How can a small binder grip a helical surface where charged side chains lie among small nonpolar patches? It has to cover the greasy parts while leaving each polar group a partner or access to water. That is the task at this site on a PRD domain-containing protein from Selenomonas, and the binder is a nanobody (VHH).

Target sequence: MMLDAQFDVDMPEDEAGFIAMHLIDAQLDLKQPMADKILHLIEEISNIVRRTCGIEFDKDSLPYYRFVTHLKFFAQRMFSGVNPPQDDVDEEMEAMVQKKYQRAHECVEKIAAFLARKYRYAVSGDEQFYLMIHIAKIIRKSQE

Starting nanobody sequence: EVQLVESGGGLVQAGGSLRLSCVASGITLGSWPNAWYRQPPGNERDWVATIGTTITVAADSVKGRFTVSRDNAKNTLYLQMNSLEPEDTATYYCWDSKKGIWGQGTLVTVSS

Predicted starting complex, target first:
């Protein structure tokens, strides 16, 4: 048996994250070009997070799975032109969270600028707020 | 009522300068990013510059010529446009990310 050759040495050890991305694809009723655009966008945003926050993803973690799942639905809304949901989050609470998670806030602002530049997409404050929460959890996980 | 009102557009010669203002009412600027976009005649709306709490960035086509700024005490977003070129001709829109709203736009025409 050729087990010493390890079929694709890069077979993911973080199967939860890898499986989640594949399940997201399978659960979306997307044409092939749309699915490719969504996956590419997830990669682009993930690279911004990794570089800006100076972290590596734990792809076996629940925070990573939730982050990728959030990105998939965000990308689907963005490319389909669906209006983002409105949430009446208290402004004082938003400011407190922004101050507490400054690294995540900086990252979200860079993501928003990237999406504006490349995709001409104006990311709403509500979308930025929820993205910031997910990124903050990723940063916290990376420090364990 | 929540609204953004742009002003300061007009006709200017190439090489000239113009300062756009966007006054917000019904919302308070400063907590979330604000941006300028522009729509050239017959084209789609295109991103110009964004100012947030931690970053200020501009599109490559206007970098070094346009400066976005924000005066939170006056609840106003600004776009200083220098070294204007005919390709900068467009309707300029103010955008607020917190409420996801746009202003009505102000026309800038740059003549050669």
């Amino acid at each position: 048996m050729m087990l010493d050759a390890q079929f694709d040495v890069d077979m993911p050890e973080d199967e939860a994250g890898f499986i989640a991305m594949h399940l997201i694809d399978a659960q979306l009723d997307l044409k092939q070009p749309m699915a490719d655009k969504i996956l590419h966008l997830i990669e682009e945003i993930s690279n911004i997070v990794r570089r800006t926050c100076g972290i590596e993803f734990d792809k076996d973690s629940l925070p990573y799975y939730r982050f990728v799942t959030h990105l998939k639905f965000f990308a689907q809304r963005m490319f389909s032109g669906v209006n983002p949901p409105q949430d009446d989050v208290d402004e004082e609470m938003e400011a407190m969270v922004q101050k507490k998670y400054q690294r995540a806030h900086e990252c979200v602002e860079k993501i928003a600028a990237f999406l504006a530049r490349k995709y001409r997409y104006a990311v709403s404050g509500d979308e930025q707020f929820y993205l910031m929460i997910h990124i903050a959890k990723i940063i916290r996980k990376s420090q364990e | 009522e929540v609204q953004l009102v742009e002003s300061g557009g007009g006709l200017v010669q190439a090489g000239g300068s113009l300062r756009l203002s966007c006054v917000a009412s019904g919302i308070t600027l400063g907590s979330w990013p604000n941006a300028w976009y522009r729509q050239p005649p017959g084209n789609e709306r295109d991103w110009v510059a964004t100012i947030g709490t931690t970053i200020t960035v501009a599109a490559d086509s206007v970098k070094g010529r346009f400066t976005v700024s924000r005066d939170n005490a006056k609840n106003t977003l600004y776009l200083q446009m220098n070294s204007l070129e005919p390709e900068d001709t467009a309707t300029y829109y103010c955008w607020d990310s917190k409420k996801g709203i746009w202003g009505q736009g102000t026309l800038v025409t740059v003549s050669s």

All structures and binding effects described here are predicted, and none is measured. Residues are numbered sequentially along each chain, without an antibody numbering scheme.

The starting design, which is the first lead, uses all three binding loops. In CDR1, Trp32 lies among target Glu94, Gln98, Gly125, Gln128 and Phe129. CDR2 hydrogen bonds to target Glu109, CDR3 runs along target Ala122 to Gly125, and the framework meets target Ala116, Arg117, Arg120 and Ala122. Each step makes a substitution in the current lead, the best nanobody so far, and is compared with it.

Problem: What does Trp95Ile, at the base of CDR3, do to predicted binding?

Solution: Predicted binding is reduced, and Trp95 stays. Its broad indole rests on target Ala122, Val123 and Ser124. Isoleucine is also hydrophobic but may be too small to cover that stretch. The variant cannot be placed reliably on the target, so its contacts are unknown.

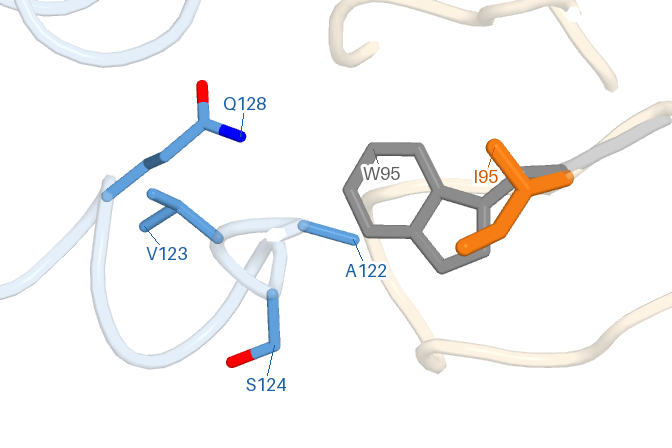
Trp95Ile overlaid on the earlier pose, with the old side chain gray, the new one orange, and target Ala122, Val123, Ser124 and Gln128 blue. These views use one predicted model apiece and draw its polar contacts as dashes; the description keeps to bonds found in a majority of the models.

Problem: How does Ser97His in CDR3 fare?

Solution: It scores below the current lead and is dropped. The backbone of Ser97 hydrogen bonds to that of target Gly125, bringing the chains close together. An imidazole ring may not suit such a close approach, though there is no dependable model of the new complex to confirm this.

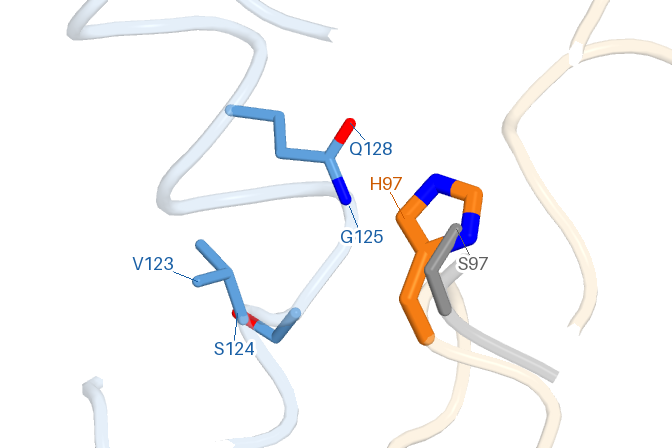
Ser97His overlaid on the earlier pose, beside target Val123, Ser124, Gly125 and Gln128.

Problem: What follows from Val57Ile in CDR2?

Solution: Predicted binding is essentially unchanged, so the lead keeps valine. Both side chains only graze target Ala113. The extra carbon apparently finds little to cover at this edge of the interface.

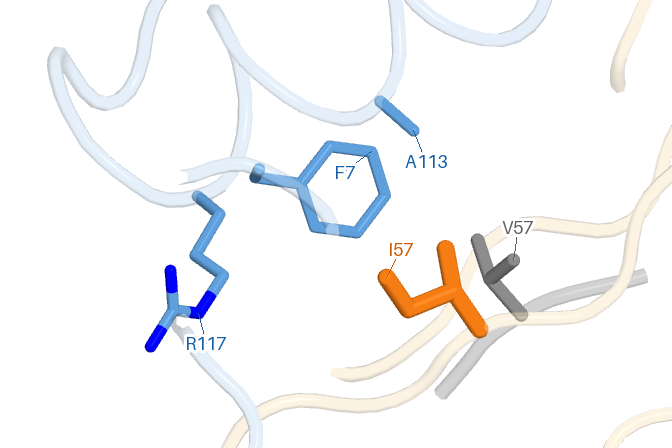
Val57Ile with target Phe7, Ala113 and Arg117.

Problem: How does the calculation treat Ile55Thr in CDR2?

Solution: It is disfavored, and Ile55 is retained. The isoleucine lies against target Glu109 and Lys110, and its backbone hydrogen bonds to Glu109. Charged side chains have hydrocarbon stems, which a smaller, more polar threonine may cover less well. The variant's own placement is uncertain.

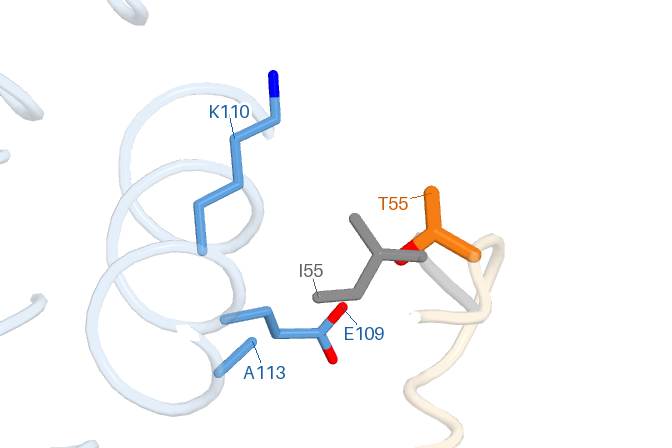
Ile55Thr superimposed on the earlier pose, with target Glu109, Lys110 and Ala113.

Problem: What happens when Ser97Asp puts a negative charge in CDR3?

Solution: Predicted affinity is lower, and the lead stands. No trustworthy pose shows whether the backbone bond to target Gly125 survives. A carboxylate is costly to remove from water, which could count against it so near the target's main chain.

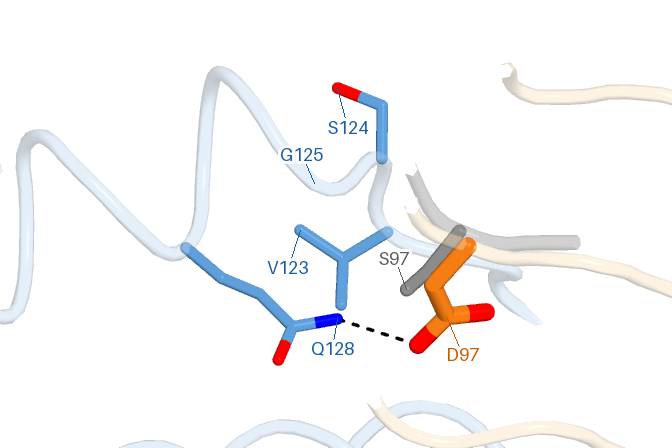
Ser97Asp with target Val123, Ser124, Gly125 and Gln128.

Problem: Where does Pro33Tyr in CDR1 leave the design?

Solution: The variant scores below the current lead and is set aside. Pro33 fits against target Glu109 and Gln128. Tyrosine's long aromatic side chain may need more room than this spot offers, but the new complex is too uncertain to show a clash.

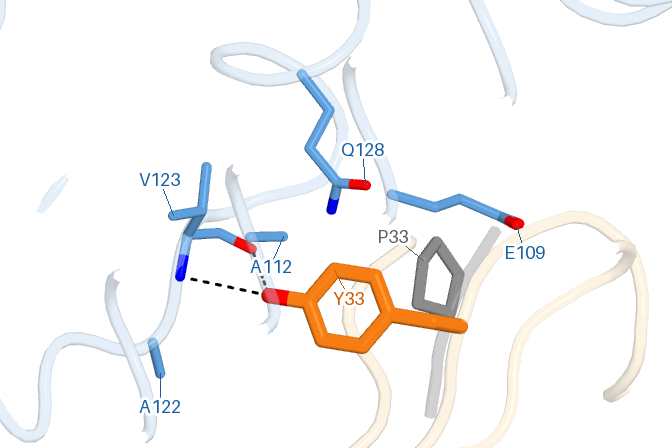
Pro33Tyr with target Glu109, Ala112, Ala122, Val123 and Gln128.

Problem: What is the effect of Gly52Arg in CDR2?

Solution: It is computed to be unfavorable, and glycine remains. Gly52 only brushes target Glu109. Arginine could in principle pair with that acid, yet no well-defined binding arrangement emerges. Its bulk, or the loss of glycine's backbone freedom, may disturb the neighboring loop residues that hydrogen bond to Glu109.

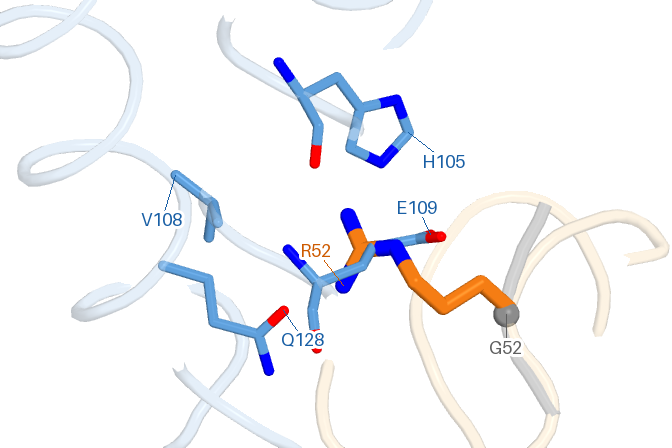
Gly52Arg overlaid on the earlier pose, with target His105, Val108, Glu109 and Gln128.

Problem: How does Ile55Arg in CDR2 compare with the current lead?

Solution: Its predicted binding is reduced, so it is not kept. The substitution replaces a compact hydrocarbon resting on target Glu109 and Lys110 with a long, flexible cation. Its contacts cannot be assigned, but any attraction to the glutamate might be offset by the lysine and by poorer packing.

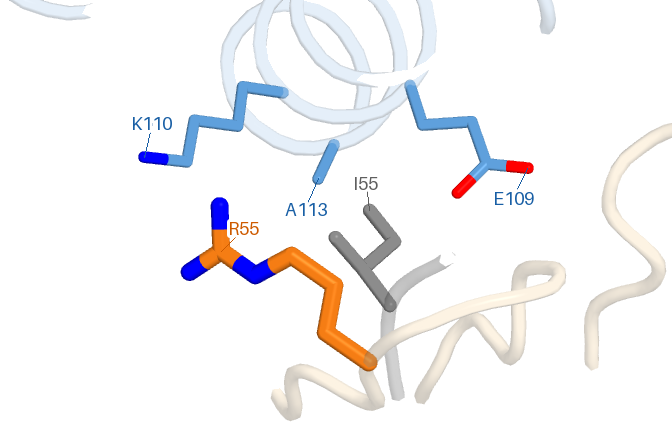
Ile55Arg with target Glu109, Lys110 and Ala113.

Problem: What comes of reversing a CDR3 charge with Lys99Glu?

Solution: The calculation disfavors it, and Lys99 stays. The lysine has only a glancing contact with target Gln86 and the variant lacks a reliable pose, so contacts do not explain the result. Longer-range repulsion from the target's acidic residues is one possibility.

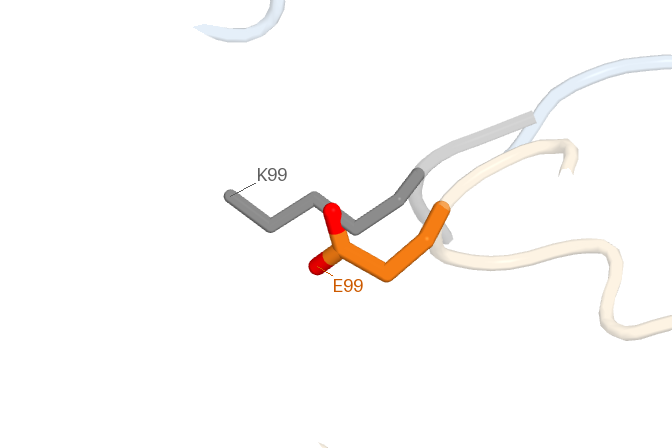
Lys99Glu, with no target residue near enough to be drawn.

Problem: What does Ser31Ile do in CDR1?

Solution: Predicted affinity is far higher, and this variant becomes the current lead. Ser31 offers just a backbone hydrogen bond to target Gln98. Ile31 nestles against target Glu94, Val97 and Gln98, while its backbone bonds to target His105. Binder Trp32 gives up its packing on Gln98. The likely source of the gain is nonpolar burial, with isoleucine covering a valine and the stems of its polar neighbors.

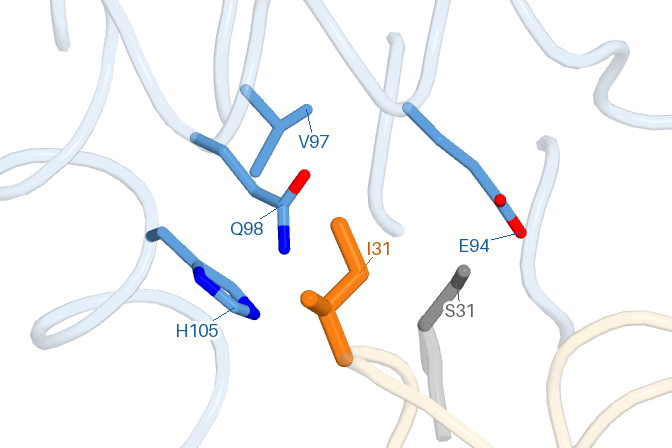
Ser31Ile with target Glu94, Val97, Gln98 and His105.

Problem: With Ile31 in place, how does Ser97Ala in CDR3 fare?

Solution: It scores far below the current lead and is discarded. In this lead, the Ser97 hydroxyl hydrogen bonds to target Gln128. Alanine keeps the backbone bond to target Gly125 but cannot make the side-chain bond. Elsewhere, binder Trp32 loses target Met132, and the contacts of binder Ile31 and Ile55 shift. So large an effect from removing a hydroxyl suggests that it both satisfies Gln128 and helps seat the nanobody.

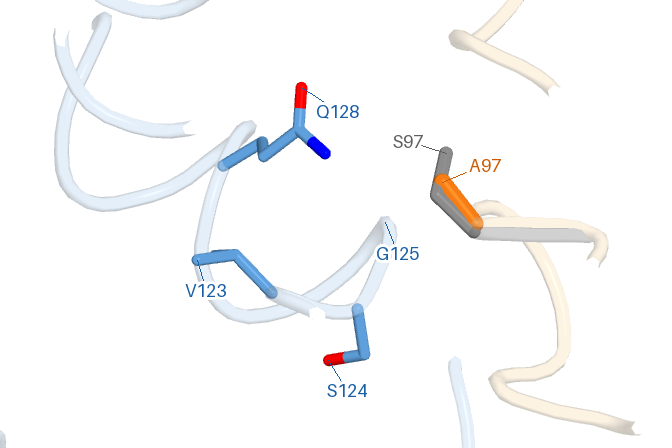
Ser97Ala, with the earlier binder laid onto the new pose, beside target Val123, Ser124, Gly125 and Gln128.

Problem: What about Ser97Thr at the same position?

Solution: Predicted binding is reduced, and serine is retained. Threonine preserves the bonds to target Gly125 and Gln128. Binder Trp95 loses target Val123, while binder Thr28 and Tyr37 gain contacts with target Glu91 and Ala122, respectively. These changes give no clear explanation, although the added methyl group may be awkward in a tight space.

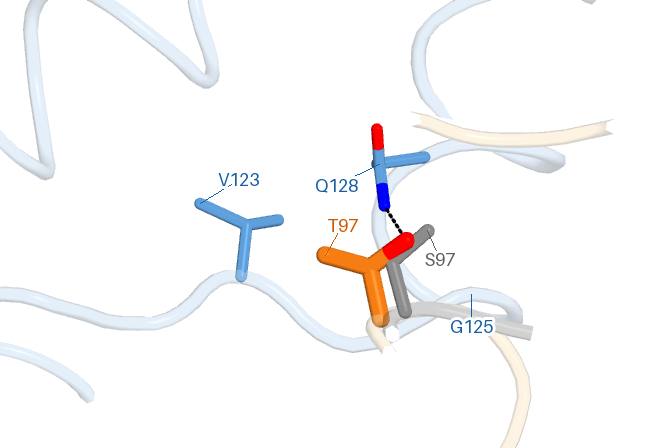
Ser97Thr with target Val123, Gly125 and Gln128.

Problem: How does the calculation treat Pro33Val in CDR1?

Solution: It is favored, and the current lead now carries Ser31Ile+Pro33Val. Where proline contacts target Glu109 and Gln128, valine contacts Glu109 and Ala112. The backbone bond of binder Ile31 moves from target His105 to Gln98, binder Trp32 regains Gln98, and binder Thr50 meets target Ala113. A compact branched side chain seems to suit a spot where tyrosine is disfavored, and releasing proline's backbone constraint may also let the loop settle.

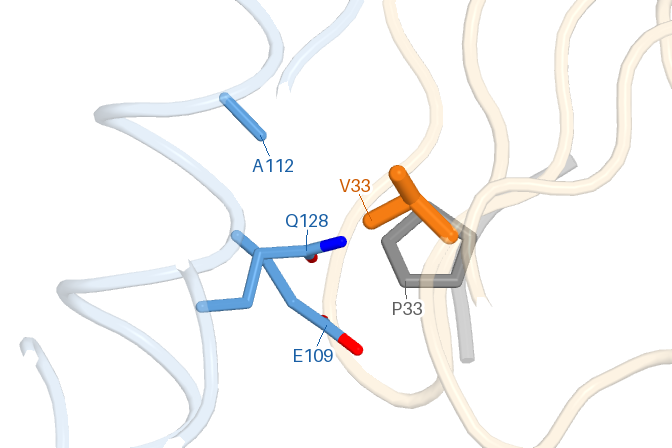
Pro33Val with target Glu109, Ala112 and Gln128.

Problem: What follows from Thr54Asn in CDR2?

Solution: It scores about level with the current lead, which keeps Thr54. Asparagine maintains the packing against target Glu106 and the backbone bond to target Glu109, but loses threonine's side-chain bond to Glu109. That bond apparently adds little, perhaps because water can replace it.

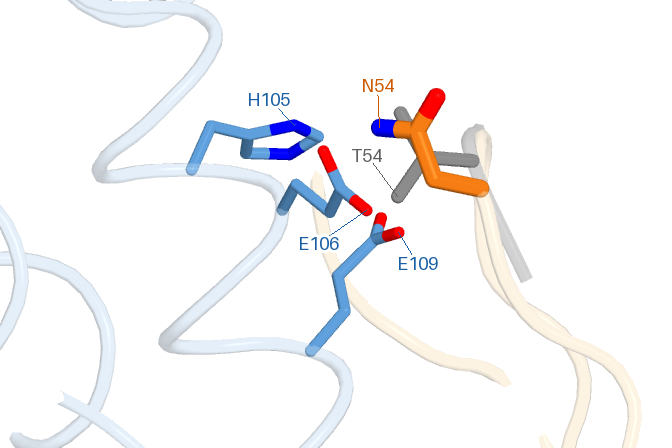
Thr54Asn with target His105, Glu106 and Glu109.

Problem: What happens when Ile55Tyr brings an aromatic ring into CDR2?

Solution: Predicted affinity is much lower, and Ile55 stays. Tyrosine lies against target Glu109 and Ala113, giving up isoleucine's contact with target Lys110. Although some contacts form elsewhere, binder Val33 trades target Glu109 and Ala112 for Gln128, and binder Ile31 loses target Glu94. The ring may shift the nanobody enough to spoil the fit of CDR1.

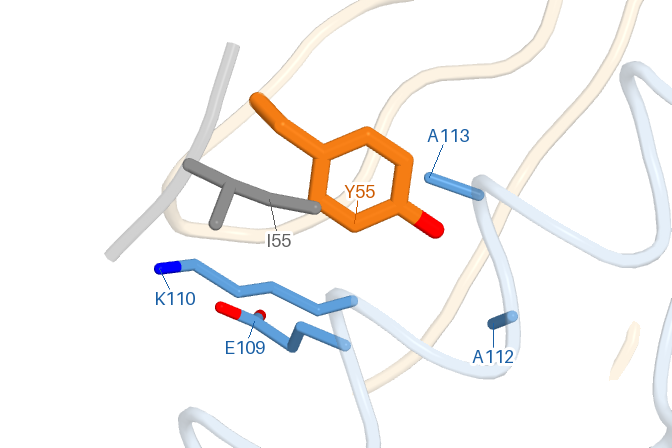
Ile55Tyr with target Glu109, Lys110, Ala112 and Ala113.

Problem: Where does Ser97Asn in CDR3 leave the design?

Solution: The substitution is computed to be unfavorable and is dropped. Asparagine keeps the backbone bond to target Gly125 but loses serine's packing on target Ser124 and its bond to target Gln128. Binder Trp32 also loses its hydrogen bond to target Glu94, and gains elsewhere do not compensate. Polarity alone seems insufficient here without serine's size and geometry.

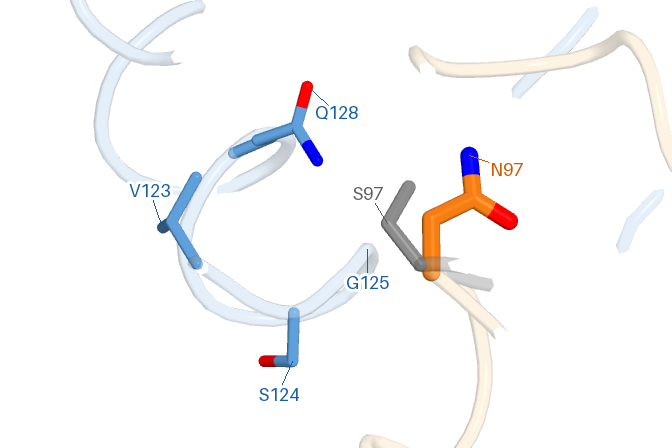
Ser97Asn with target Val123, Ser124, Gly125 and Gln128.

Problem: What is the effect of Gly100Ala in CDR3?

Solution: Predicted binding is improved, and Ala100 joins the current lead. Glycine skims target Gln86, and alanine only skims Gln86 and Ser124, so direct contacts hardly explain the gain. Binder Tyr37 and Asp46 gain packing on target Ala122 and Arg120, respectively, while binder Thr50 and Trp95 lose target Ala113 and Val123. Alanine restricts the backbone more than glycine and may steady the loop.

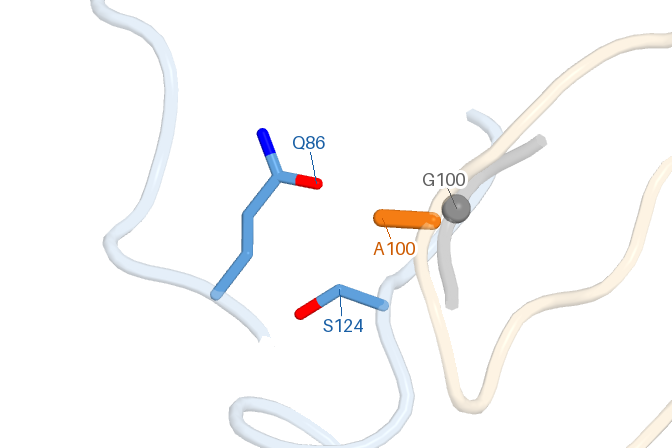
Gly100Ala with target Gln86 and Ser124.

Problem: How does Lys98Leu in CDR3 compare with the current lead?

Solution: Predicted binding is about unchanged, so Lys98 remains. Lysine lies against target Glu94, forms a salt bridge with it, and hydrogen bonds to the backbone of target Val89. Leucine instead rests on target Val89, Glu91 and Glu94, while binder Ile31 and Trp32 lose their packing on Glu94 and binder Thr28 bonds to Glu91. The new contacts appear to roughly balance those lost.

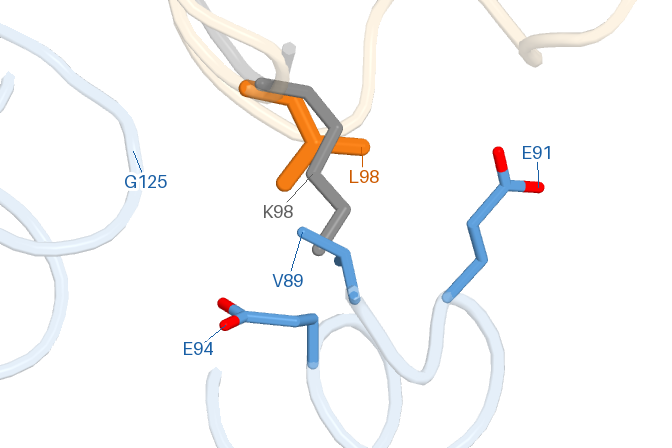
Lys98Leu with target Val89, Glu91, Glu94 and Gly125.

The best design overall is Ser31Ile+Pro33Val+Gly100Ala. Its predicted affinity is far higher than that of the start, and its interface is modelled with confidence.

Final nanobody sequence: EVQLVESGGGLVQAGGSLRLSCVASGITLGIWVNAWYRQPPGNERDWVATIGTTITVAADSVKGRFTVSRDNAKNTLYLQMNSLEPEDTATYYCWDSKKAIWGQGTLVTVSS

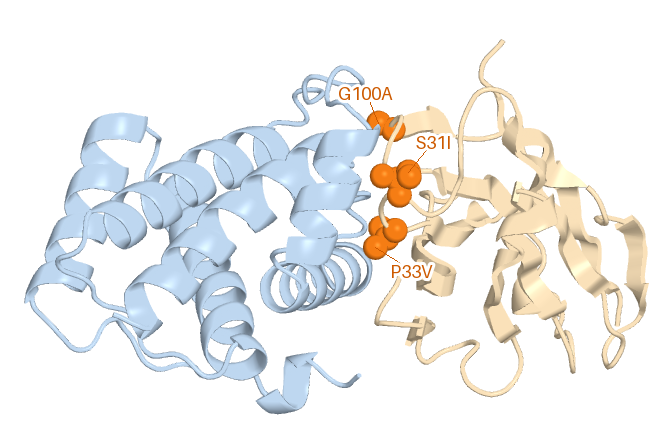
The whole final complex, with the target pale blue, the nanobody pale orange, and the side chains from Ser31Ile+Pro33Val+Gly100Ala as orange spheres.

Against this target, the predictions favor branched hydrophobic residues on either side of binder Trp32, which lies among target Glu94, Gln98, His105, Gly125, Gln128, Phe129 and Met132. Isoleucine at binder position 31 gives the largest computed gain, covering target Glu91 and Glu94 in the final model, and valine at position 33 adds to it. In CDR2, the backbones of Thr53 and Thr54 hold target Glu109, and Ile55 is preferred over threonine, arginine and tyrosine.

In CDR3, the calculation favors the broad ring of Trp95, alanine over glycine at position 100, and serine at position 97, whose backbone meets target Gly125 while its small side chain bonds to target Gln128. Framework Glu44, Asp46 and Asp60 form modelled salt bridges with target Arg120 or Arg117, though no step tests their value. Binder positions 54, 57 and 98 tolerate the substitutions tried. The predictions argue against bulky residues at binder positions 33 and 52, an acid at position 99, and every tested replacement of Ser97, above all the small alanine that simply removes its hydroxyl.